Interface edits in a minibinder against a winged helix-turn-helix regulator

The target is a winged helix-turn-helix transcriptional regulator from Chitinophaga pinensis.

Target sequence: MHHPILAKYSHKVILPQNTFRATLKLHNFMQLKNCTMDELFKGVADPVRREILALLRLQPLNVNQINEHFNEISRQAVSKHLQFLEESGWIKIYQAGRERYGYLNKAAFYAFKEWLDGYLQWGERSLENDHGVFVEEAAYKQGHH

Starting binder sequence: QPEPEDEEAFSIEEIEKLLEKLWKAMQIIERFQKMPDASPEDLREAMRELREILRMIDAFLRQ

The two are predicted to dock like this:
């Protein structure tokens, strides 16, 4: 015969999954509230801006040089895209003579990498602790003790 | 001759694809966030997709 009390509780007792899901939402929400990452995501959402970034990987370019790669986008539109990319952190701009040149900011890629690493690490800890303890809030501990 | 310094540089098309994948990383996370009964298996699947993106970033940055 089943143990009556254990059978009753093993039927109903579970569920790291309910706590697991709530923990995942809170951690994910905190990661997404980093305003720098939100701006980075917005910067690459537009396919035109992605193409501009790809061109800038090869060398710094000014507005006219970038515009030569597009048939139906005005010079003013390219200039506005460059401003958006600078404000979102994907490029830097410098003056050379009378021209302004944009170039790719590799720090954006490192920021994206660190953000992904953090999320993946949190996910791995959550999966390893699924049987016992859910991952606590994101006190990622570098430099303590 | 030693290895070329710029061998295996990403083409423009490959860089555009990487950038699109970075944008899609948000969608992967949001899709997981919206699952009403997300399971450990759902998290593993999302993480697998995000790891591929991370590998692409690492390959890009090694240049």
């Amino acid at each position: 015969m089943h143990h009556p009390i254990l059978a009753k509780y093993s039927h109903k007792v579970i569920l790291p999954q309910n706590t697991f899901r709530a923990t995942l939402k809170l951690h994910n929400f905190m990661q997404l509230k980093n305003c720098t990452m939100d701006e980075l995501f917005k910067g690459v959402a537009d396919p035109v801006r992605r193409e501009i970034l790809a061109l800038l990987r090869l060398q710094p370019l000014n507005v006219n040089q970038i515009n030569e790669h597009f048939n139906e986008i005005s010079r003013q539109a390219v200039s506005k895209h460059l401003q958006f990319l600078e404000e979102s952190g994907w490029i830097k701009i410098y003056q050379a003579g009378r021209e302004r040149y944009g170039y790719l900011n590799k720090a954006a890629f490192y920021a994206f990498k660190e953000w992904l690493d953090g999320y993946l690490q949190w996910g791995e800890r959550s999966l390893e602790n699924d049987h016992g303890v859910f991952v606590e809030e994101a006190a990622y501990k570098q430099g303590h003790h | 001759q030693p290895e070329p310094e710029d061998e295996e540089a990403f083409s423009i098309e490959e860089i555009e694809k990487l950038l699109e994948k970075l944008w899609k990383a948000m969608q992967i996370i949001e899709r997981f966030q919206k699952m009403p009964d997300a399971s450990p298996e759902d998290l593993r699947e999302a993480m697998r997709e995000l790891r591929e993106i991370l590998r692409m970033i690492d390959a890009f940055l090694r240049q």

All structures and changes in binding are computational predictions, unconfirmed by measurement.

1. Leu50→Trp/Phe60→Val is predicted to be neutral for binding. In the binder's second helix, Trp50 covers the same target residues as the leucine: Leu116, Tyr119 and Leu120. Val60 stays against target Arg57 and Phe109 and adds a backbone hydrogen bond to Arg57. Both sites appear to tolerate these changes in nonpolar size. The starting design is retained.

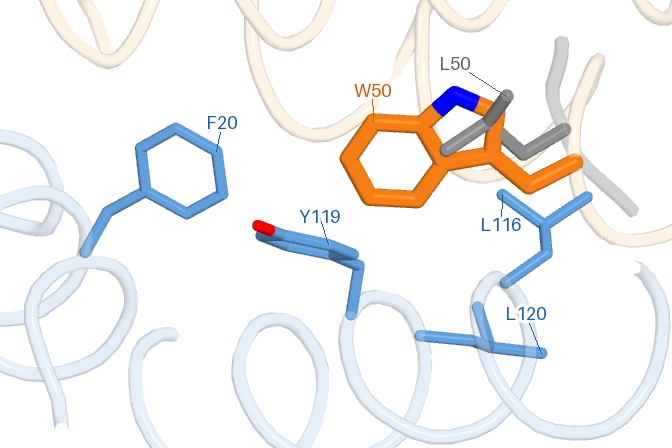
Leu50→Trp, with the old side chain in gray, the new one in orange and target Phe20, Leu116, Tyr119 and Leu120 in blue. Each close-up shows one of several predicted models, with close polar atoms joined by dashes; the discussion ignores those that don't recur across predictions.

2. Variant Leu19→Val/Leu54→Gln behaves in the model as a much poorer binder. In the first helix, the shorter Val19 keeps target Val44, Arg50 and Leu53 but no longer reaches Trp90 or Phe109. In the second, Gln54 trades packing against target Lys113 and Leu116 for contact with Leu120 and a hydrogen bond to Asp117. The binder shifts, and lost nonpolar packing at either site could be responsible. Neither edit is kept.

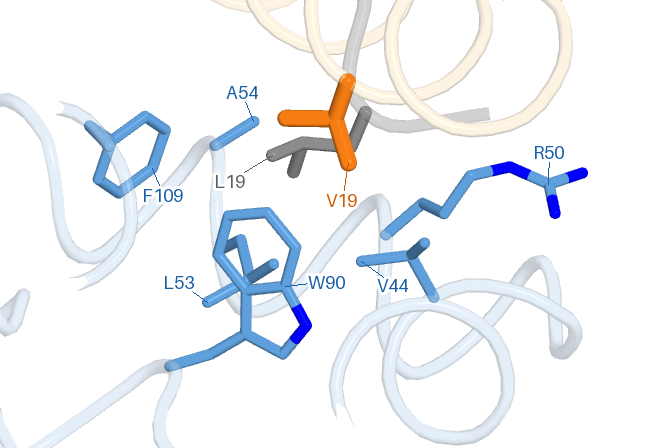
Leu19→Val among target Val44, Arg50, Leu53, Trp90 and Phe109.

3. Given Leu18→Phe/Phe60→Leu, the model expects greatly diminished binding. Both positions keep their target partners, Phe109 for first-helix residue 18 and Arg57 and Phe109 for residue 60. However, the binder moves, and its Ile12, Glu16 and Leu19 lose target Leu58, Glu51 and Trp90, respectively. Redistributing bulk around Phe109 may unseat the first helix. The pair is dropped.

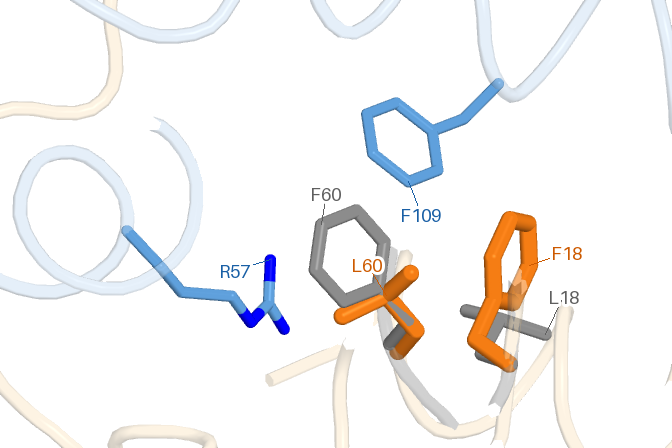
Leu18→Phe/Phe60→Leu beside target Arg57 and Phe109, with the old binder overlaid on the new pose.

4. Applied to the starting design, Leu22→Phe/Asp58→Glu strongly disfavors predicted binding. First-helix residue 22 keeps target Phe112 but exchanges Trp90 and Phe109 for Phe41 and Trp115 as the pose changes. Second-helix Glu58 touches target Lys113 without the aspartate's salt bridge, so conserving a charge need not conserve its pairing. Either change could contribute, and both are discarded.

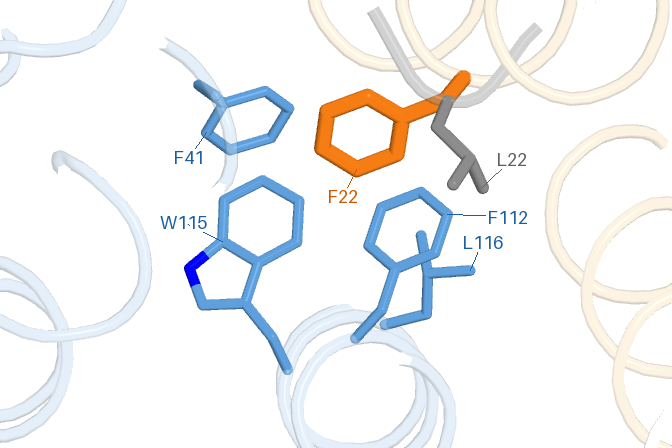
Leu22→Phe near target Phe41, Phe112, Trp115 and Leu116, with the old binder overlaid on the new pose.

5. Ile15→Leu/Gln33→Phe is predicted to make the design bind better. In the first helix, Leu15 keeps target Ala54 and Arg57 and adds Phe109. Phe33 replaces a hydrogen bond to target Asn28 with packing against Thr23 and Tyr119. The binder resettles, and its Phe10 gains a backbone hydrogen bond to target Arg57. Added packing against aromatic rings plausibly helps, although neither edit is tested alone. This becomes the best design so far.

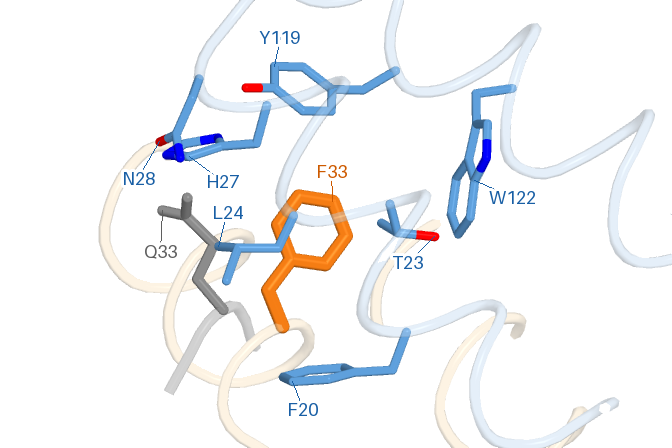
Gln33→Phe among target Thr23, His27, Asn28, Tyr119 and Trp122.

6. With Leu19→Ile/Ala25→Leu, computed binding worsens sharply. Ile19 keeps target Arg50 but leaves Leu53, Trp90 and Phe109 for Phe41 and Val44. Farther along the helix, residue 25 moves from target Trp115 to Leu116. Branching near the backbone at 19, or added bulk at 25, may explain the displaced pose. Neither edit is carried forward.

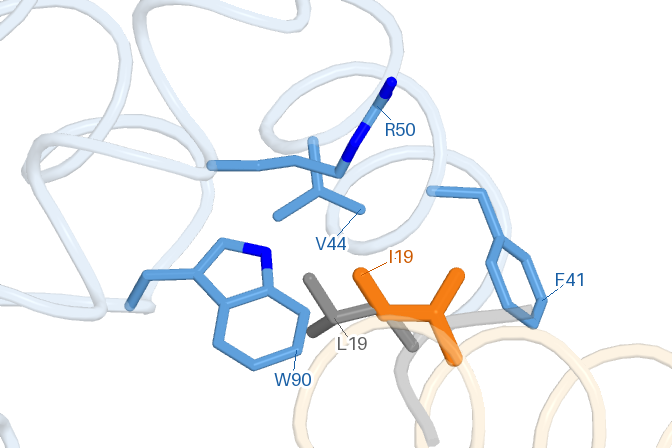
Leu19→Ile near target Phe41, Val44, Arg50 and Trp90, with the old binder overlaid on the new pose.

7. Ile12→Tyr/Leu43→Ile counts as neutral for predicted binding. Early in the first helix, Tyr12 keeps target Ala54, adds Leu55 and hydrogen-bonds to Glu51 and His69. Second-helix Ile43 retains target Leu127 but loses Gly123. The new contacts may be worth little or may be offset around position 43. The best design so far is unchanged.

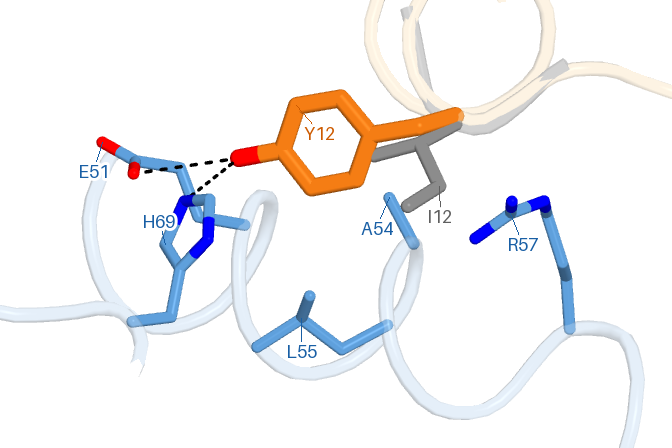
Ile12→Tyr beside target Glu51, Ala54, Leu55 and His69.

8. Variant Leu43→Phe/Arg51→Ile is modelled as a severely compromised binder. Phe43 still meets target Gly123 and Leu127. In the same helix, Ile51 keeps target Leu120 but, being uncharged, cannot form the arginine's salt bridge to Glu124. That loss, or the need to accommodate a ring, may underlie the result and the accompanying shift in pose. Both edits are dropped.

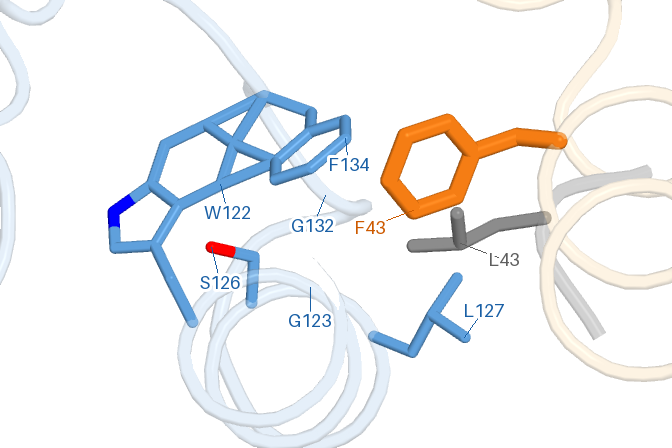
Leu43→Phe among target Trp122, Gly123, Leu127 and Phe134.

9. Given Asp37→Glu/Ile57→Leu, the model expects essentially unaltered binding. Loop residue 37 has no persistent target contact in either form. In the second helix, Leu57 lies against target Phe109, Phe112 and Lys113 just as isoleucine does, suggesting that this site accepts either branching pattern. The variant is not adopted.

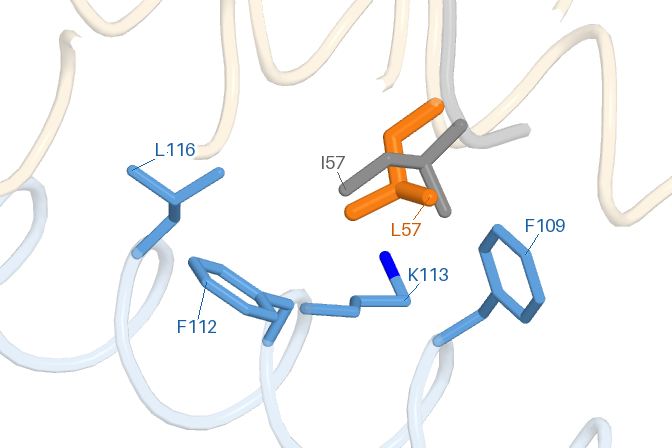
Ile57→Leu beside target Phe109, Phe112, Lys113 and Leu116.

10. Applied to the best design so far, Ile12→Arg/Glu16→Ile is binding-neutral in the prediction. Arg12 exchanges packing against target Ala54 for a salt bridge with Glu51, while Ile16 removes a negative charge near Glu51 and touches both residues. The pose shifts, and the contacts do not explain why better charge matching brings no gain. Neither edit is kept.

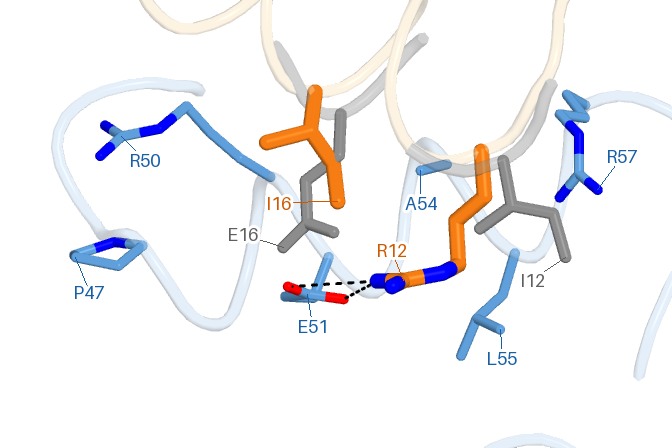
Ile12→Arg/Glu16→Ile near target Arg50, Glu51, Ala54 and Arg57.

11. Ala38→Pro/Leu54→Lys is predicted to make the design bind the target better. Lys54 preserves the leucine's packing against target Lys113 and adds a salt bridge to Asp117, using both its nonpolar stem and its charged tip. Residue 38 has no lasting target contact before or after, though proline may stiffen its loop. The salt bridge is a plausible cause but is not isolated. Both edits enter the best design so far.

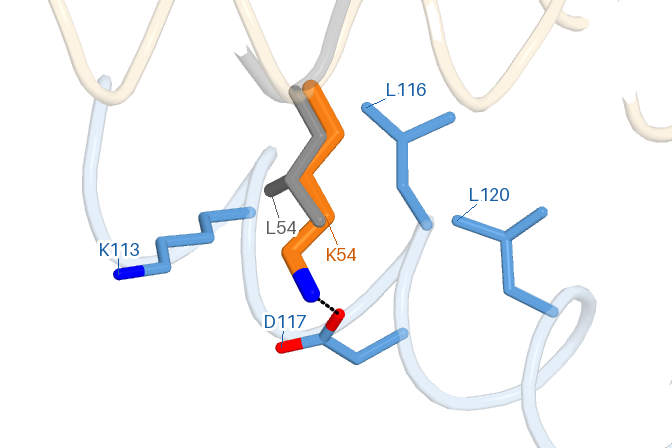
Leu54→Lys beside target Lys113, Leu116, Asp117 and Leu120.

12. With Ile29→Val/Pro40→Arg, computed binding holds. The smaller Val29, in the first helix, still reaches target Trp115 and Tyr119. At the start of the second helix, Arg40 gives up target Phe134 to rest against Leu127 and hydrogen-bond to its backbone. The exchange appears roughly even and is not carried forward.

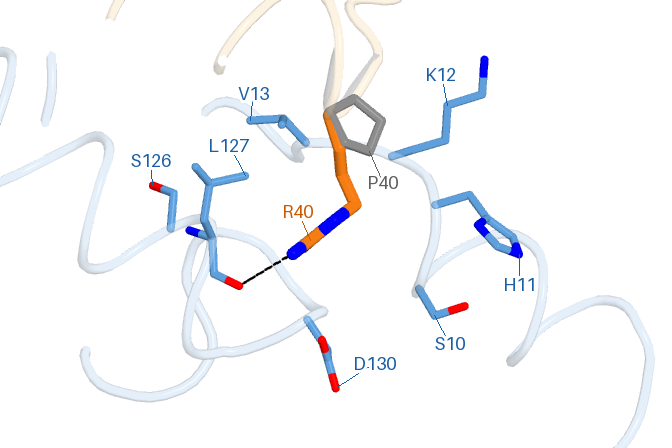
Pro40→Arg near target Val13, Ser126, Leu127 and Asp130, with the old binder overlaid on the new pose.

13. Met26→Gln/Asp37→Asn rates as neutral for modelled binding. First-helix Gln26 keeps target Phe41 but loses Trp115, and loop residue 37 still has no stable partner. Position 26 thus seems to accept a polar side chain of similar length. The best design so far stands.

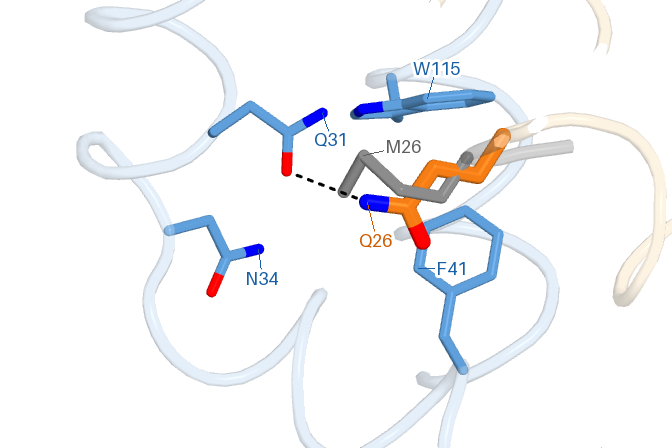
Met26→Gln among target Gln31, Asn34, Phe41 and Trp115.

14. Variant Asp37→Asn/Pro40→Arg is predicted to bind about as well as the best design so far. The previously free residue 37 now touches target Ile14. Arg40 leaves target Phe134 for Val13 and Leu127, with a hydrogen bond to the Leu127 backbone and a salt bridge to Asp130. Competition from water may limit the value of these polar contacts. Neither edit is retained.

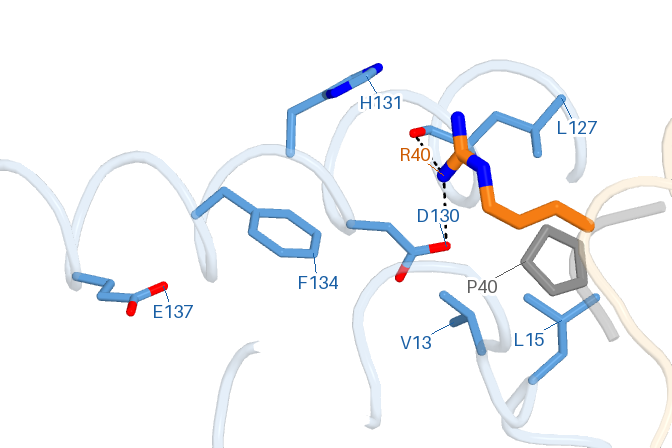
Pro40→Arg beside target Val13, Leu127, Asp130 and Phe134.

15. Given Leu18→Val/Leu43→Val, the model expects much weaker binding. Val18 settles against target Phe109, which the leucine only grazes, while Val43 keeps target Gly123 and Leu127 but loses Trp122. The binder shifts, costing its Phe10 the hydrogen bond to target Arg57 and separating its Glu16 and Glu20 from target Glu51 and Arg50. Valine's short reach and lower helix propensity could matter at either site. The pair is discarded.

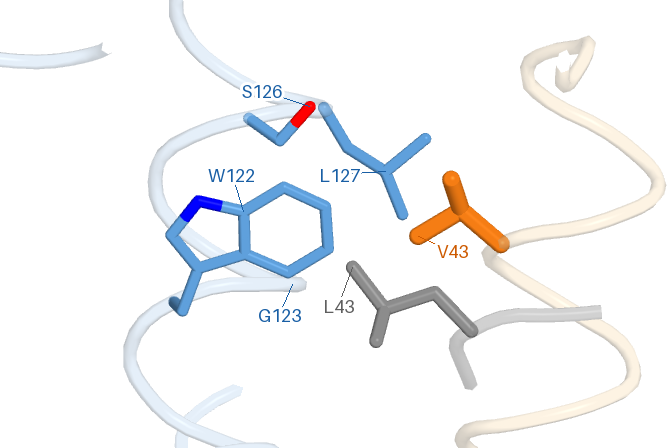
Leu43→Val near target Trp122, Gly123, Ser126 and Leu127.

16. Applied to the best design so far, Leu19→Met/Leu22→Asn heavily disfavors predicted binding. Met19 retains target Arg50, Leu53 and Phe109 but, like valine and isoleucine at this position, misses Trp90. Asn22 remains against target Phe112, putting a polar amide where leucine offers a nonpolar surface. Both changes may weaken the hydrophobic core of the interface, and neither is kept.

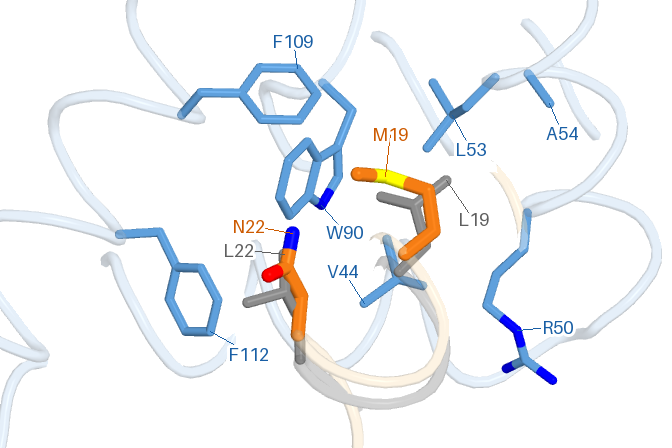
Leu19→Met/Leu22→Asn among target Arg50, Leu53, Trp90, Phe109 and Phe112.

17. Ala9→Leu/Leu15→Asn is predicted to make the design bind far worse. Loop residue 9 goes from brushing target Leu58 to having no regular contact. Asn15 keeps target Ala54 and Arg57 but loses Phe109, and binder Leu19 parts from target Trp90. Polarity at 15 seems the likelier cause, given how little residue 9 touches, but the edits are not separated. Both are dropped.

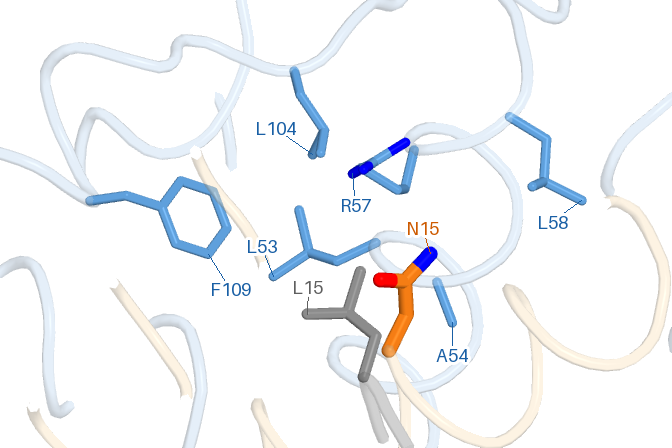
Leu15→Asn beside target Ala54, Arg57, Leu58 and Phe109.

18. Asp37→Asn/Ala46→Phe comes out neutral for computed binding. Residue 37 still forms no stable target contact. In the second helix, Phe46 reaches target Tyr119, where alanine has no steady partner, while binder Ala25 loses target Trp115. An extra aromatic contact apparently does not ensure a gain. The variant is not adopted.

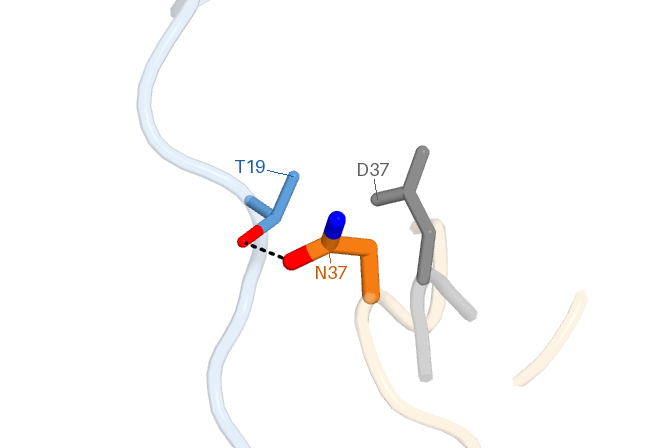
Asp37→Asn with target Thr19.

19. Variant Met26→Gln/Ile57→Val behaves in the model as a binder equivalent to the best design so far. Gln26 again keeps target Phe41 without Trp115, and the shorter Val57 holds target Phe109 while losing Phe112 and Lys113. Binder Ile12 regains target Ala54. The lost contacts seem dispensable or compensated, and neither edit is carried forward.

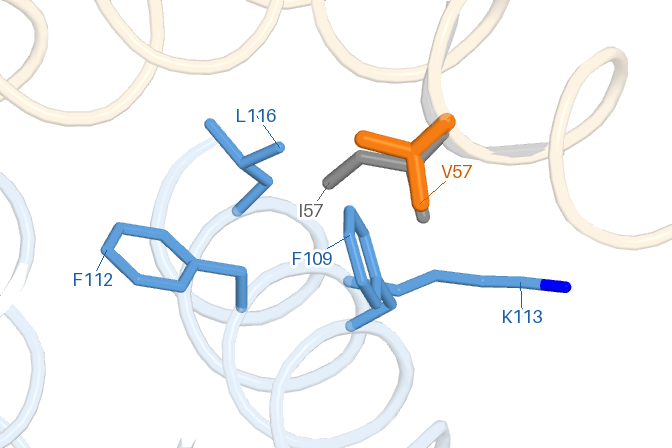
Ile57→Val near target Phe109, Phe112, Lys113 and Leu116.

The best design overall is variant 11, which carries Ile15→Leu/Gln33→Phe/Ala38→Pro/Leu54→Lys. It is predicted to bind better than the start, and its interface is modelled with confidence.

Final binder sequence: QPEPEDEEAFSIEELEKLLEKLWKAMQIIERFFKMPDPSPEDLREAMRELREIKRMIDAFLRQ

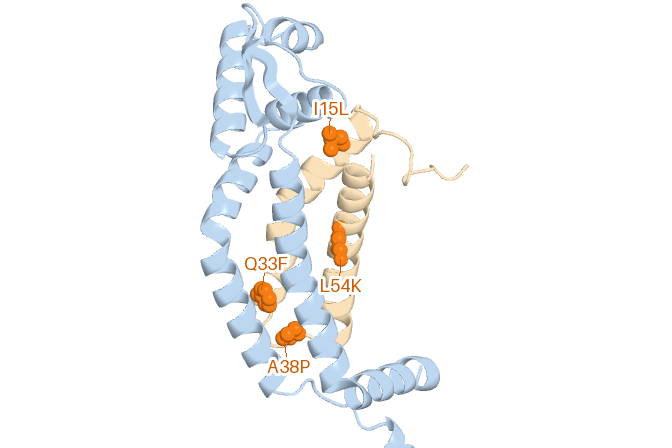
The final complex, with the target in pale blue, the binder in pale orange and the side chains that differ from the start as orange spheres.

The predictions favor two helices that cover the target's aromatic surface with closely fitted nonpolar side chains, although paired edits make each assignment an inference. On the first helix, they favor Leu15 against target Ala54, Arg57 and Phe109, Leu19 against target Trp90 and Phe109, and Leu22 against target Phe112. An aromatic ring at binder position 33 suits target Thr23, His27, Tyr119 and Trp122. On the second helix, they favor a leucine-sized residue at 43 against target Leu127, with binder Arg51, Lys54 and Asp58 paired to target Glu124, Asp117 and Lys113, respectively.

The predictions argue against asparagine at binder positions 15 or 22, replacing Leu19 even conservatively, resizing Leu18, Leu22 or Leu43, and breaking the salt bridges at 51 or 58. The substitutions tried at binder positions 12, 16, 26, 29, 37, 40, 46, 50 and 57 appear tolerated but bring no predicted gain, even where they add contacts.